The target is a Gp6 domain containing protein from Caudoviricetes.

Target sequence: MAASDVDIVNMALGHIGDRANVSAISPSDGSAQADAAARVYAHIRDWLLERFPWKFALRRSTLAERSDITMGSWDHIYAEPNNCLRVIGILPSGYSSDDSVVDFDTETDETGQGLILTDAEDATARYVARITDPGKFTPGFTETFSWFLAASLAGPIVKGETGRTEALRCIQMASLAFASAAGLSANQAKRRLDHIPDFIAARGVVLDDENAKIIRS

Starting minibinder: SDFLLRLEFDNDFSEEDQIELFIKFHQALAANDKGSVIVTLKGSDYRLTWRIDADGNVKSTAEKID

The predicted pose of the binder on its target:
Amino acid sequence: MAASDVDIVNMALGHIGDRANVSAISPSDGSAQADAAARVYAHIRDWLLERFPWKFALRRSTLAERSDITMGSWDHIYAEPNNCLRVIGILPSGYSSDDSVVDFDTETDETGQGLILTDAEDATARYVARITDPGKFTPGFTETFSWFLAASLAGPIVKGETGRTEALRCIQMASLAFASAAGLSANQAKRRLDHIPDFIAARGVVLDDENAKIIRS
Amino acid sequence: SDFLLRLEFDNDFSEEDQIELFIKFHQALAANDKGSVIVTLKGSDYRLTWRIDADGNVKSTAEKID
Repeated sequence: MAASDVDIVNMALGHIGDRANVSAISPSDGSAQADAAARVYAHIRDWLLERFPWKFALRRSTLAERSDITMGSWDHIYAEPNNCLRVIGILPSGYSSDDSVVDFDTETDETGQGLILTDAEDATARYVARITDPGKFTPGFTETFSWFLAASLAGPIVKGETGRTEALRCIQMASLAFASAAGLSANQAKRRLDHIPDFIAARGVVLDDENAKIIRS
Repeated sequence: SDFLLRLEFDNDFSEEDQIELFIKFHQALAANDKGSVIVTLKGSDYRLTWRIDADGNVKSTAEKID
């Protein structure tokens, strides 16, 4: 349905009542609307991709072993697949079904590269891939994405208390669109949409056990 | 000077508080190429810092400062 990043951004602008049509966001066409969208588009896209195992984003790949690393309690260490946003499961060599998953853990090496730790030899990862081509998005994903973009743009474009009110409405619409697209109940959708930004919950954040409890994720 | 936003959530980190943080952070991200948000969660402060590189990728860090 959506043919371009610009189409999705213009849907989002329409959600907040802005009549401007941007012509480009990568690079920005220089409008305030395009500048704001360019800053947040990729981040919101990837965040939403991580919230649910969207079928259009599911990939599997045999893993490349990092034989230069050992992790005591794990027999094999693998490099995370390129463009991997989230590992869903690890399958052993010769698996007969996707239910043949094995235990794994994830870490980061000293250079920041993602690692997958497992006992399985010649393992395959199932994972959510970063999808950048809007032509591959389903209509349900595109609608949900446009509402989350709209919430993010409401402040920069629609200022003050009106902007806050519009952002809240957009989040409500996004939650409904997500639940519909993912086939979830309202409560299931809320759990999937964990509104804590990823940088608080896990990545690049140093938290002790007390802080993890406070975040209430 | 870099953008700075301070948010304080005193007792519970309720669903309403989480939505507010989400909205405030992403609106800040949409408005600024780089900046920080200081979030106070029940007496602990966290500094969330970001920069958007030339390719449009968000580079961010988080650290406890209490």

No experiment stands behind what follows: structures and binding outcomes alike are computed predictions.

The first candidate is D12K+F25E. The binder's D12 sits in a loop with no steady target contact, while F25, on helix 2, rests against target F199. With both mutations in place, the binder is predicted to bind far worse, and no reliable pose emerges. Swapping an aromatic contact for a carboxylate is a plausible cause, though the two mutations are not separated.

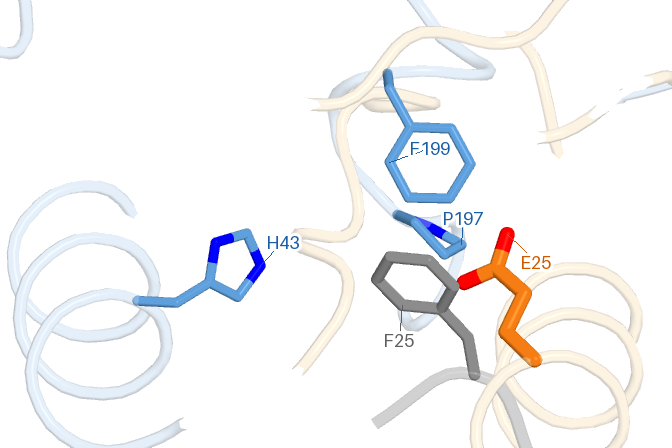
F25E laid onto the earlier pose, with the old side chain gray, the new one orange and target H43, P197 and F199 blue. The close-ups each come from a single predicted structure, whose polar contacts are dashed; the text follows the consensus of the predictions, so the two can differ.

Next is L5W, at a helix 1 leucine with no lasting hold on the target. The modelled interface is far better than the starting one, so this becomes the incumbent. W5 lies against target R51, and the pose shifts: binder E20 gains a salt bridge to target R164 and binder H26 packs against target H43, while binder F13 and E15 let go of target I196 and K190, respectively. The broad indole may give helix 1 a foothold on the arginine.

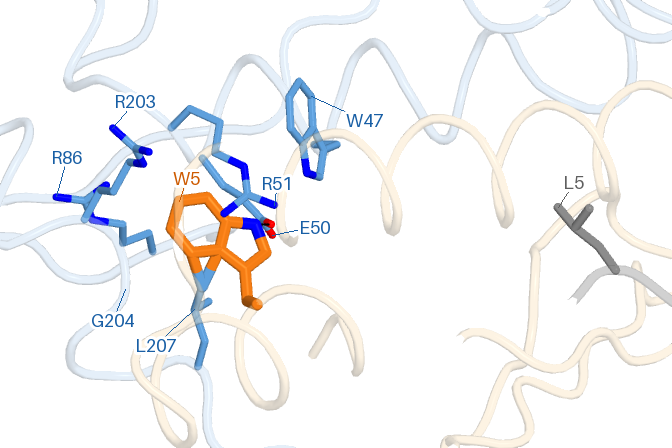
L5W, with the old binder laid onto the new pose, among target W47, E50, R51, R86 and R203.

Q18M alters a helix 2 glutamine that has no steady partner in the incumbent's pose. What it produces is much weaker predicted binding, with no dependable placement on the target. The contacts do not explain the loss.

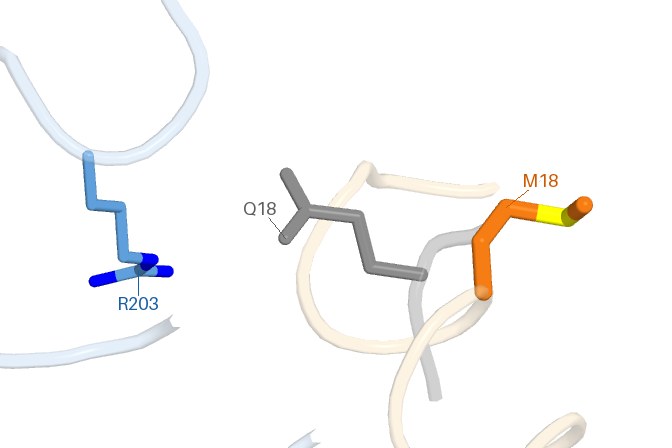
Q18M laid onto the earlier pose, with target R203.

A30L enlarges a helix 2 alanine that nestles against target V40 and P156 and hydrogen-bonds through its backbone to target R39. Applied to the incumbent, it is predicted to disfavor binding strongly. No convincing pose remains, probably because a spot that fits a methyl group has no room for leucine.

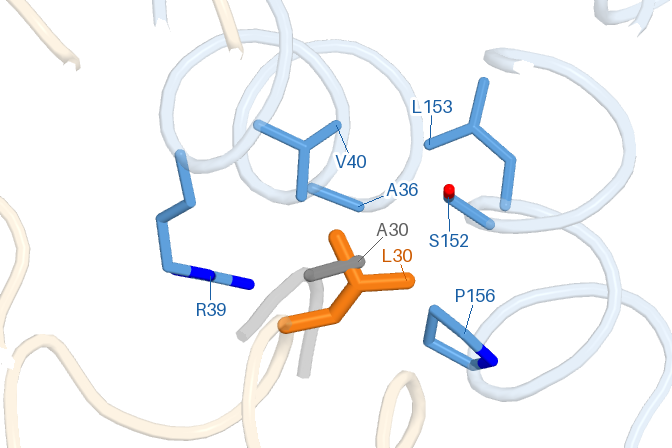
A30L laid onto the earlier pose, near target A36, R39, V40 and P156.

In L29Y+E63G, the helix 2 leucine touches target V40 and H43, whereas E63, on strand 3, has no regular contact. Put simply, the pair is expected to make the binder stick less tightly. The pose is different, with Y29 keeping only target V40 and G63 still unengaged. Tyrosine may fit poorly, or glycine may loosen the strand.

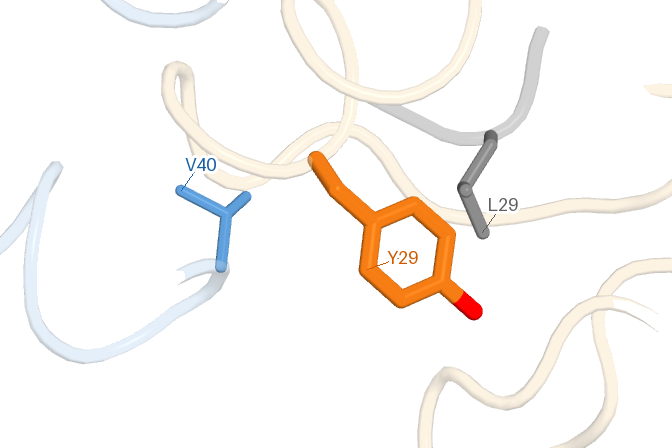
L29Y beside target V40, with the old binder laid onto the new pose.

D2S replaces a loop aspartate that lies close to another negative charge, target E50. With serine in place, the binder is predicted to bind better, and the mutation is carried forward. In a shifted pose, the S2 backbone hydrogen-bonds to target E50, and binder W5 also reaches target R86. Removing the repulsion likely lets the N-terminus settle.

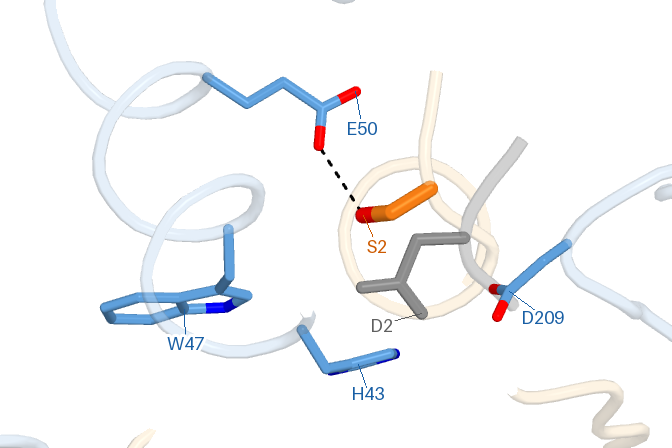
D2S with target H43, W47, E50 and D209.

N11R+D12M changes the end of helix 1 and the following loop, neither residue steadily touching the target. The computed interface is about equal to the incumbent's, so neither mutation is kept. R11 meets target I200 and M12 grazes target I214. As the pose shifts, the salt bridge to target R51 passes from binder E8 to D10, binder W5 trades target R86 for H43 and W47, and binder F25 leaves target H43. Gains and losses may simply cancel.

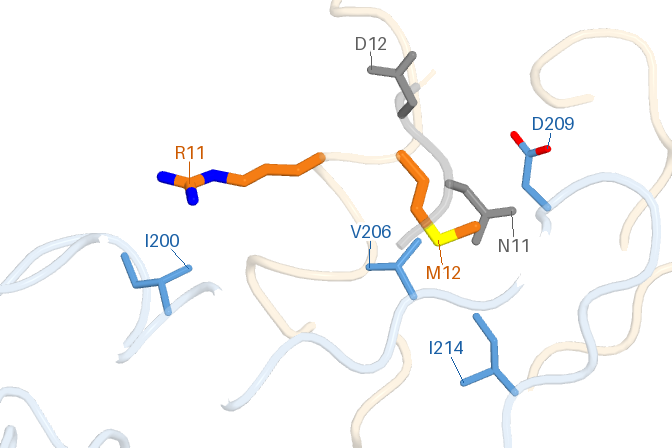
N11R+D12M, with the old binder laid onto the new pose, near target I200, V206, D209 and I214.

S2D+E8L changes the serine bonded to target E50 and a helix 1 glutamate that pairs with target R51. What this produces is weaker predicted binding. D2 only brushes target H43 and L8 finds no steady partner, although binder F9 now leans on target R51. Aspartate has already fared worse than serine at position 2, so it could account for the decline, leaving the effect of E8L uncertain.

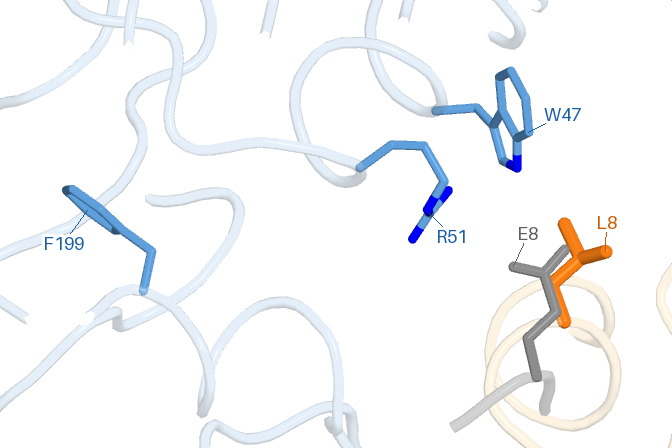
E8L with target W47, R51 and F199.

D12P changes the unengaged loop aspartate on its own. Applied to the incumbent, it disfavors binding in the prediction. P12 makes no steady contact either, but the pose moves and binder F25 loses target H43. Proline's restricted backbone may alter how the loop positions helix 2.

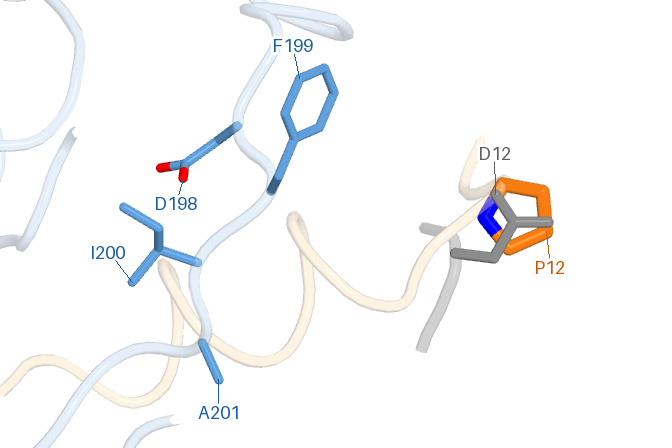
D12P with target D198, F199, I200 and A201.

K24Y replaces a helix 2 lysine that only skims target R164. In short, the binder is expected to stick far less tightly. There is no trustworthy pose, and so slight an original contact hardly explains the drop.

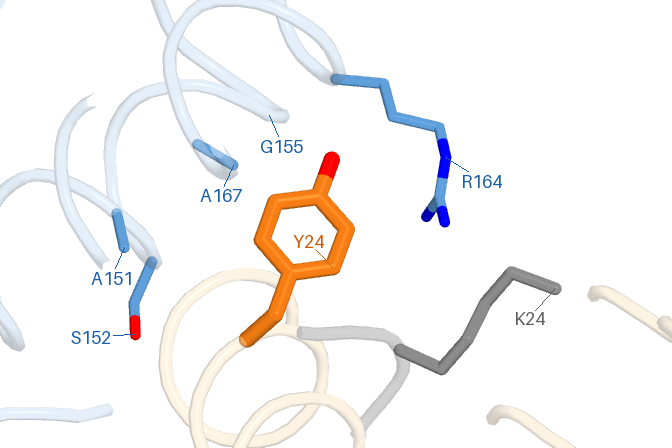
K24Y laid onto the earlier pose, near target A151, S152, G155, R164 and A167.

W5L restores the original leucine where tryptophan now lies across target E50, R51 and R86. With it in place, the binder is predicted to bind far worse and has no well-defined pose. In this background, helix 1 seems to depend on the larger side chain, even with S2 present.

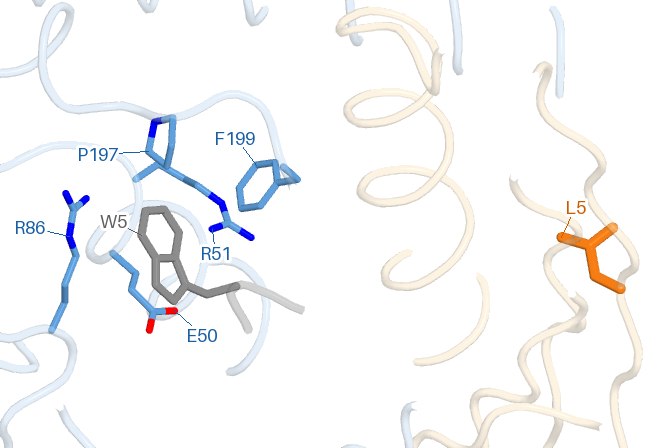
W5L laid onto the earlier pose, near target E50, R51 and R86.

N11D+A31E adds two acids, one at a position without steady contact and one at a helix 2 alanine whose backbone hydrogen-bonds to target R39. The modelled interface is far worse than the incumbent's. The binder sits differently, with D11 unengaged and E31 against target P156 in place of that hydrogen bond. A charge beside a nonpolar proline ring may be costly, but neither mutation is tested alone.

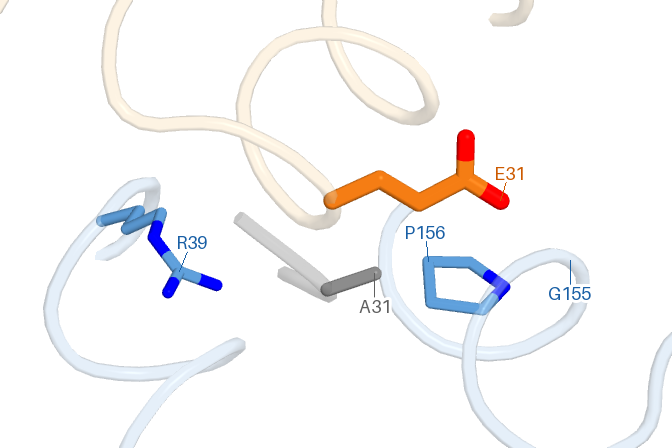
A31E with target R39, G155 and P156.

D12W+A62M puts larger, hydrophobic side chains at loop and strand 3 positions that currently have no lasting contacts. The result is weaker predicted binding. W12 reaches target A212 and K213, M62 grazes target A202 and I214, and binder F3 finds target F178. Meanwhile, binder W5 and H26 stop packing against target R86 and H43, respectively, and binder E8 loses its bridge to target R51. The new contacts apparently do not repay those losses.

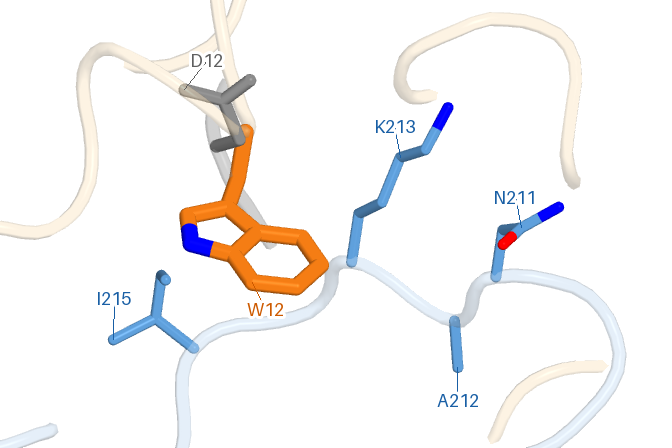
D12W, with the old binder laid onto the new pose, near target N211, A212, K213 and I215.

In F25S+T61Y, the phenylalanine rests on target H43, while T61, on strand 3, has no steady partner. Applied to the incumbent, the pair is predicted to disfavor binding heavily, leaving no reliable pose. Both candidates lacking F25 fare badly, which suggests the ring matters, though each carries a second mutation.

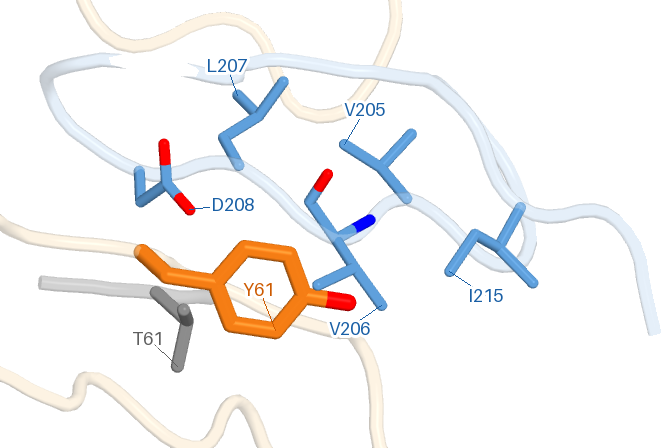
T61Y laid onto the earlier pose, near target V205, V206, L207, D208 and I215.

W5L+F9E changes the tryptophan touching target E50, R51 and R86, along with a helix 1 phenylalanine that just brushes target I200. Put simply, the pair is predicted to make the binder stick more tightly, and it becomes the incumbent. L5 touches the same three residues, and E9 forms a salt bridge with target R86. Since W5L alone does badly in the same background, F9E is what makes the difference. It may anchor helix 1 electrostatically, so that a smaller side chain suffices at position 5.

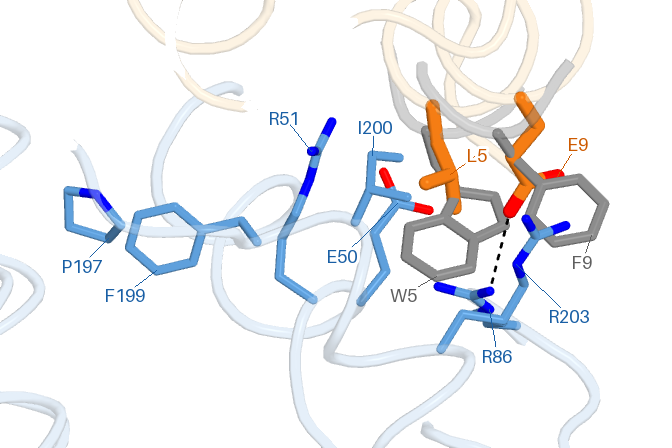
W5L+F9E among target E50, R51, R86, F199 and I200.

I23W alters a helix 2 isoleucine seated against target A167, L168 and I171. With tryptophan there, the binder is predicted to bind far worse, and no credible pose is found. This hydrophobic patch probably suits a compact aliphatic group and cannot accommodate an indole.

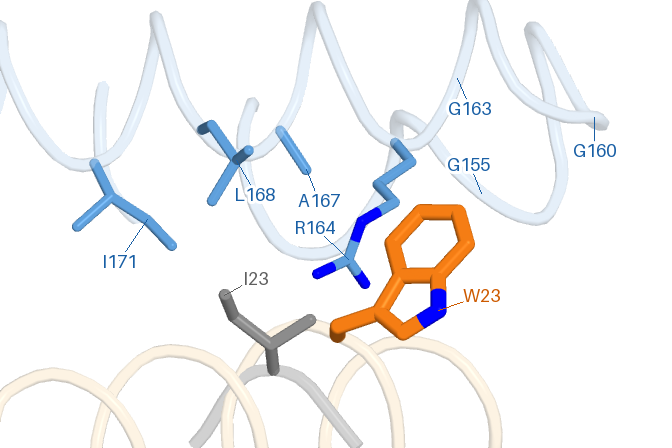
I23W among target G163, R164, A167, L168 and I171.

E9V replaces the glutamate bridging to target R86. The computed interface is far worse than the incumbent's, with no settled pose. Valine, like the earlier phenylalanine, cannot complement the arginine, which supports a preference for an acid here when position 5 is leucine.

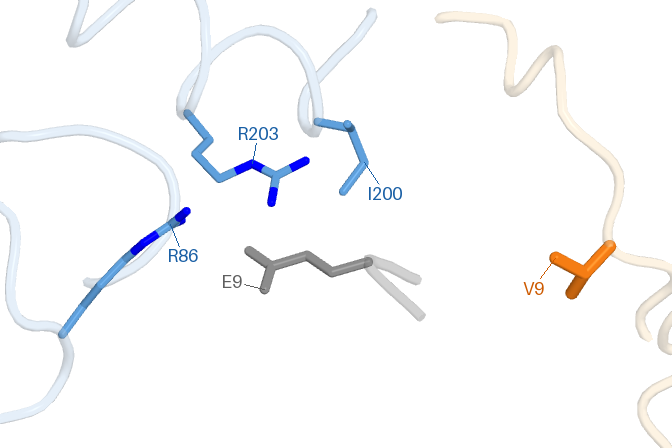
E9V laid onto the earlier pose, near target R86, I200 and R203.

S2N changes a serine that now hydrogen-bonds to target E50 through both backbone and side chain. What it produces is essentially unaltered predicted binding, and the incumbent stays. N2 keeps the backbone bond, suggesting that either neutral polar residue will do. Binder A30 loses target V40 and binder E9 loses its bridge to target R86, so the value of E9 may lie partly in general charge attraction rather than one fixed pairing.

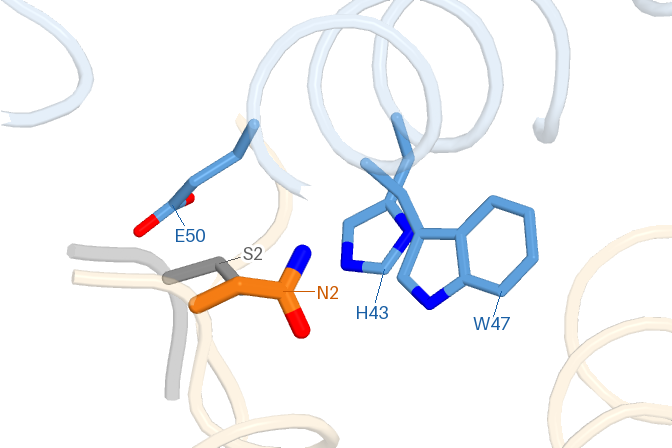
S2N with target H43, W47 and E50.

The best design overall is the starting binder with D2S+F9E, position 5 having gone to tryptophan and back. It is predicted to bind far better than the start, with a confidently modelled interface.

Final sequence: SSFLLRLEEDNDFSEEDQIELFIKFHQALAANDKGSVIVTLKGSDYRLTWRIDADGNVKSTAEKID

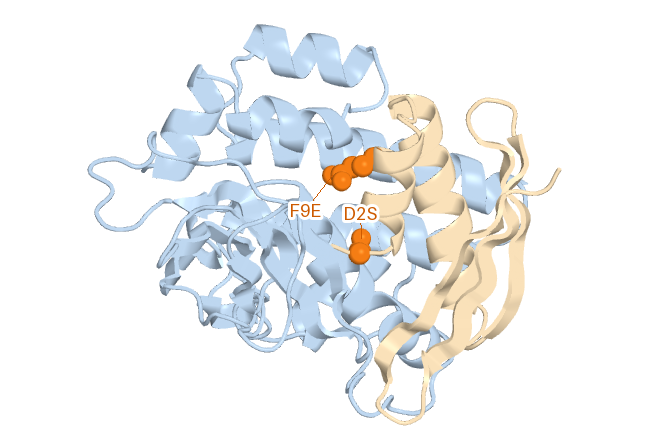
The final complex, with the target pale blue, the binder pale orange and the side chains changed by D2S+F9E as orange spheres.

The predictions favor a largely hydrophobic helix 2 as the core of the interface. Binder I19 and I23 cover the patch around target I171, binder F22 meets target I44, W47 and F148, and binder F25 and L29 lie against target H43. Binder H26 and Q27 add hydrogen bonds to target H43 and the target A151 backbone, respectively. Several of these positions are never mutated, so their roles rest on the modelled structure alone. Where there is a test, it favors alanine at 30, a compact aliphatic residue at 23 and, less certainly, an aromatic ring at 25 and leucine at 29.

At the binder's N-terminal end, the predictions favor matching target E50, R51 and R86: a neutral polar residue at 2, and either tryptophan at 5 or, better, leucine at 5 with glutamate at 9. They argue against an acid at 2, extra bulk at 23 or 30, and proline at 12. Q18M and K24Y also fare badly, so a position with little target contact is not necessarily free to change.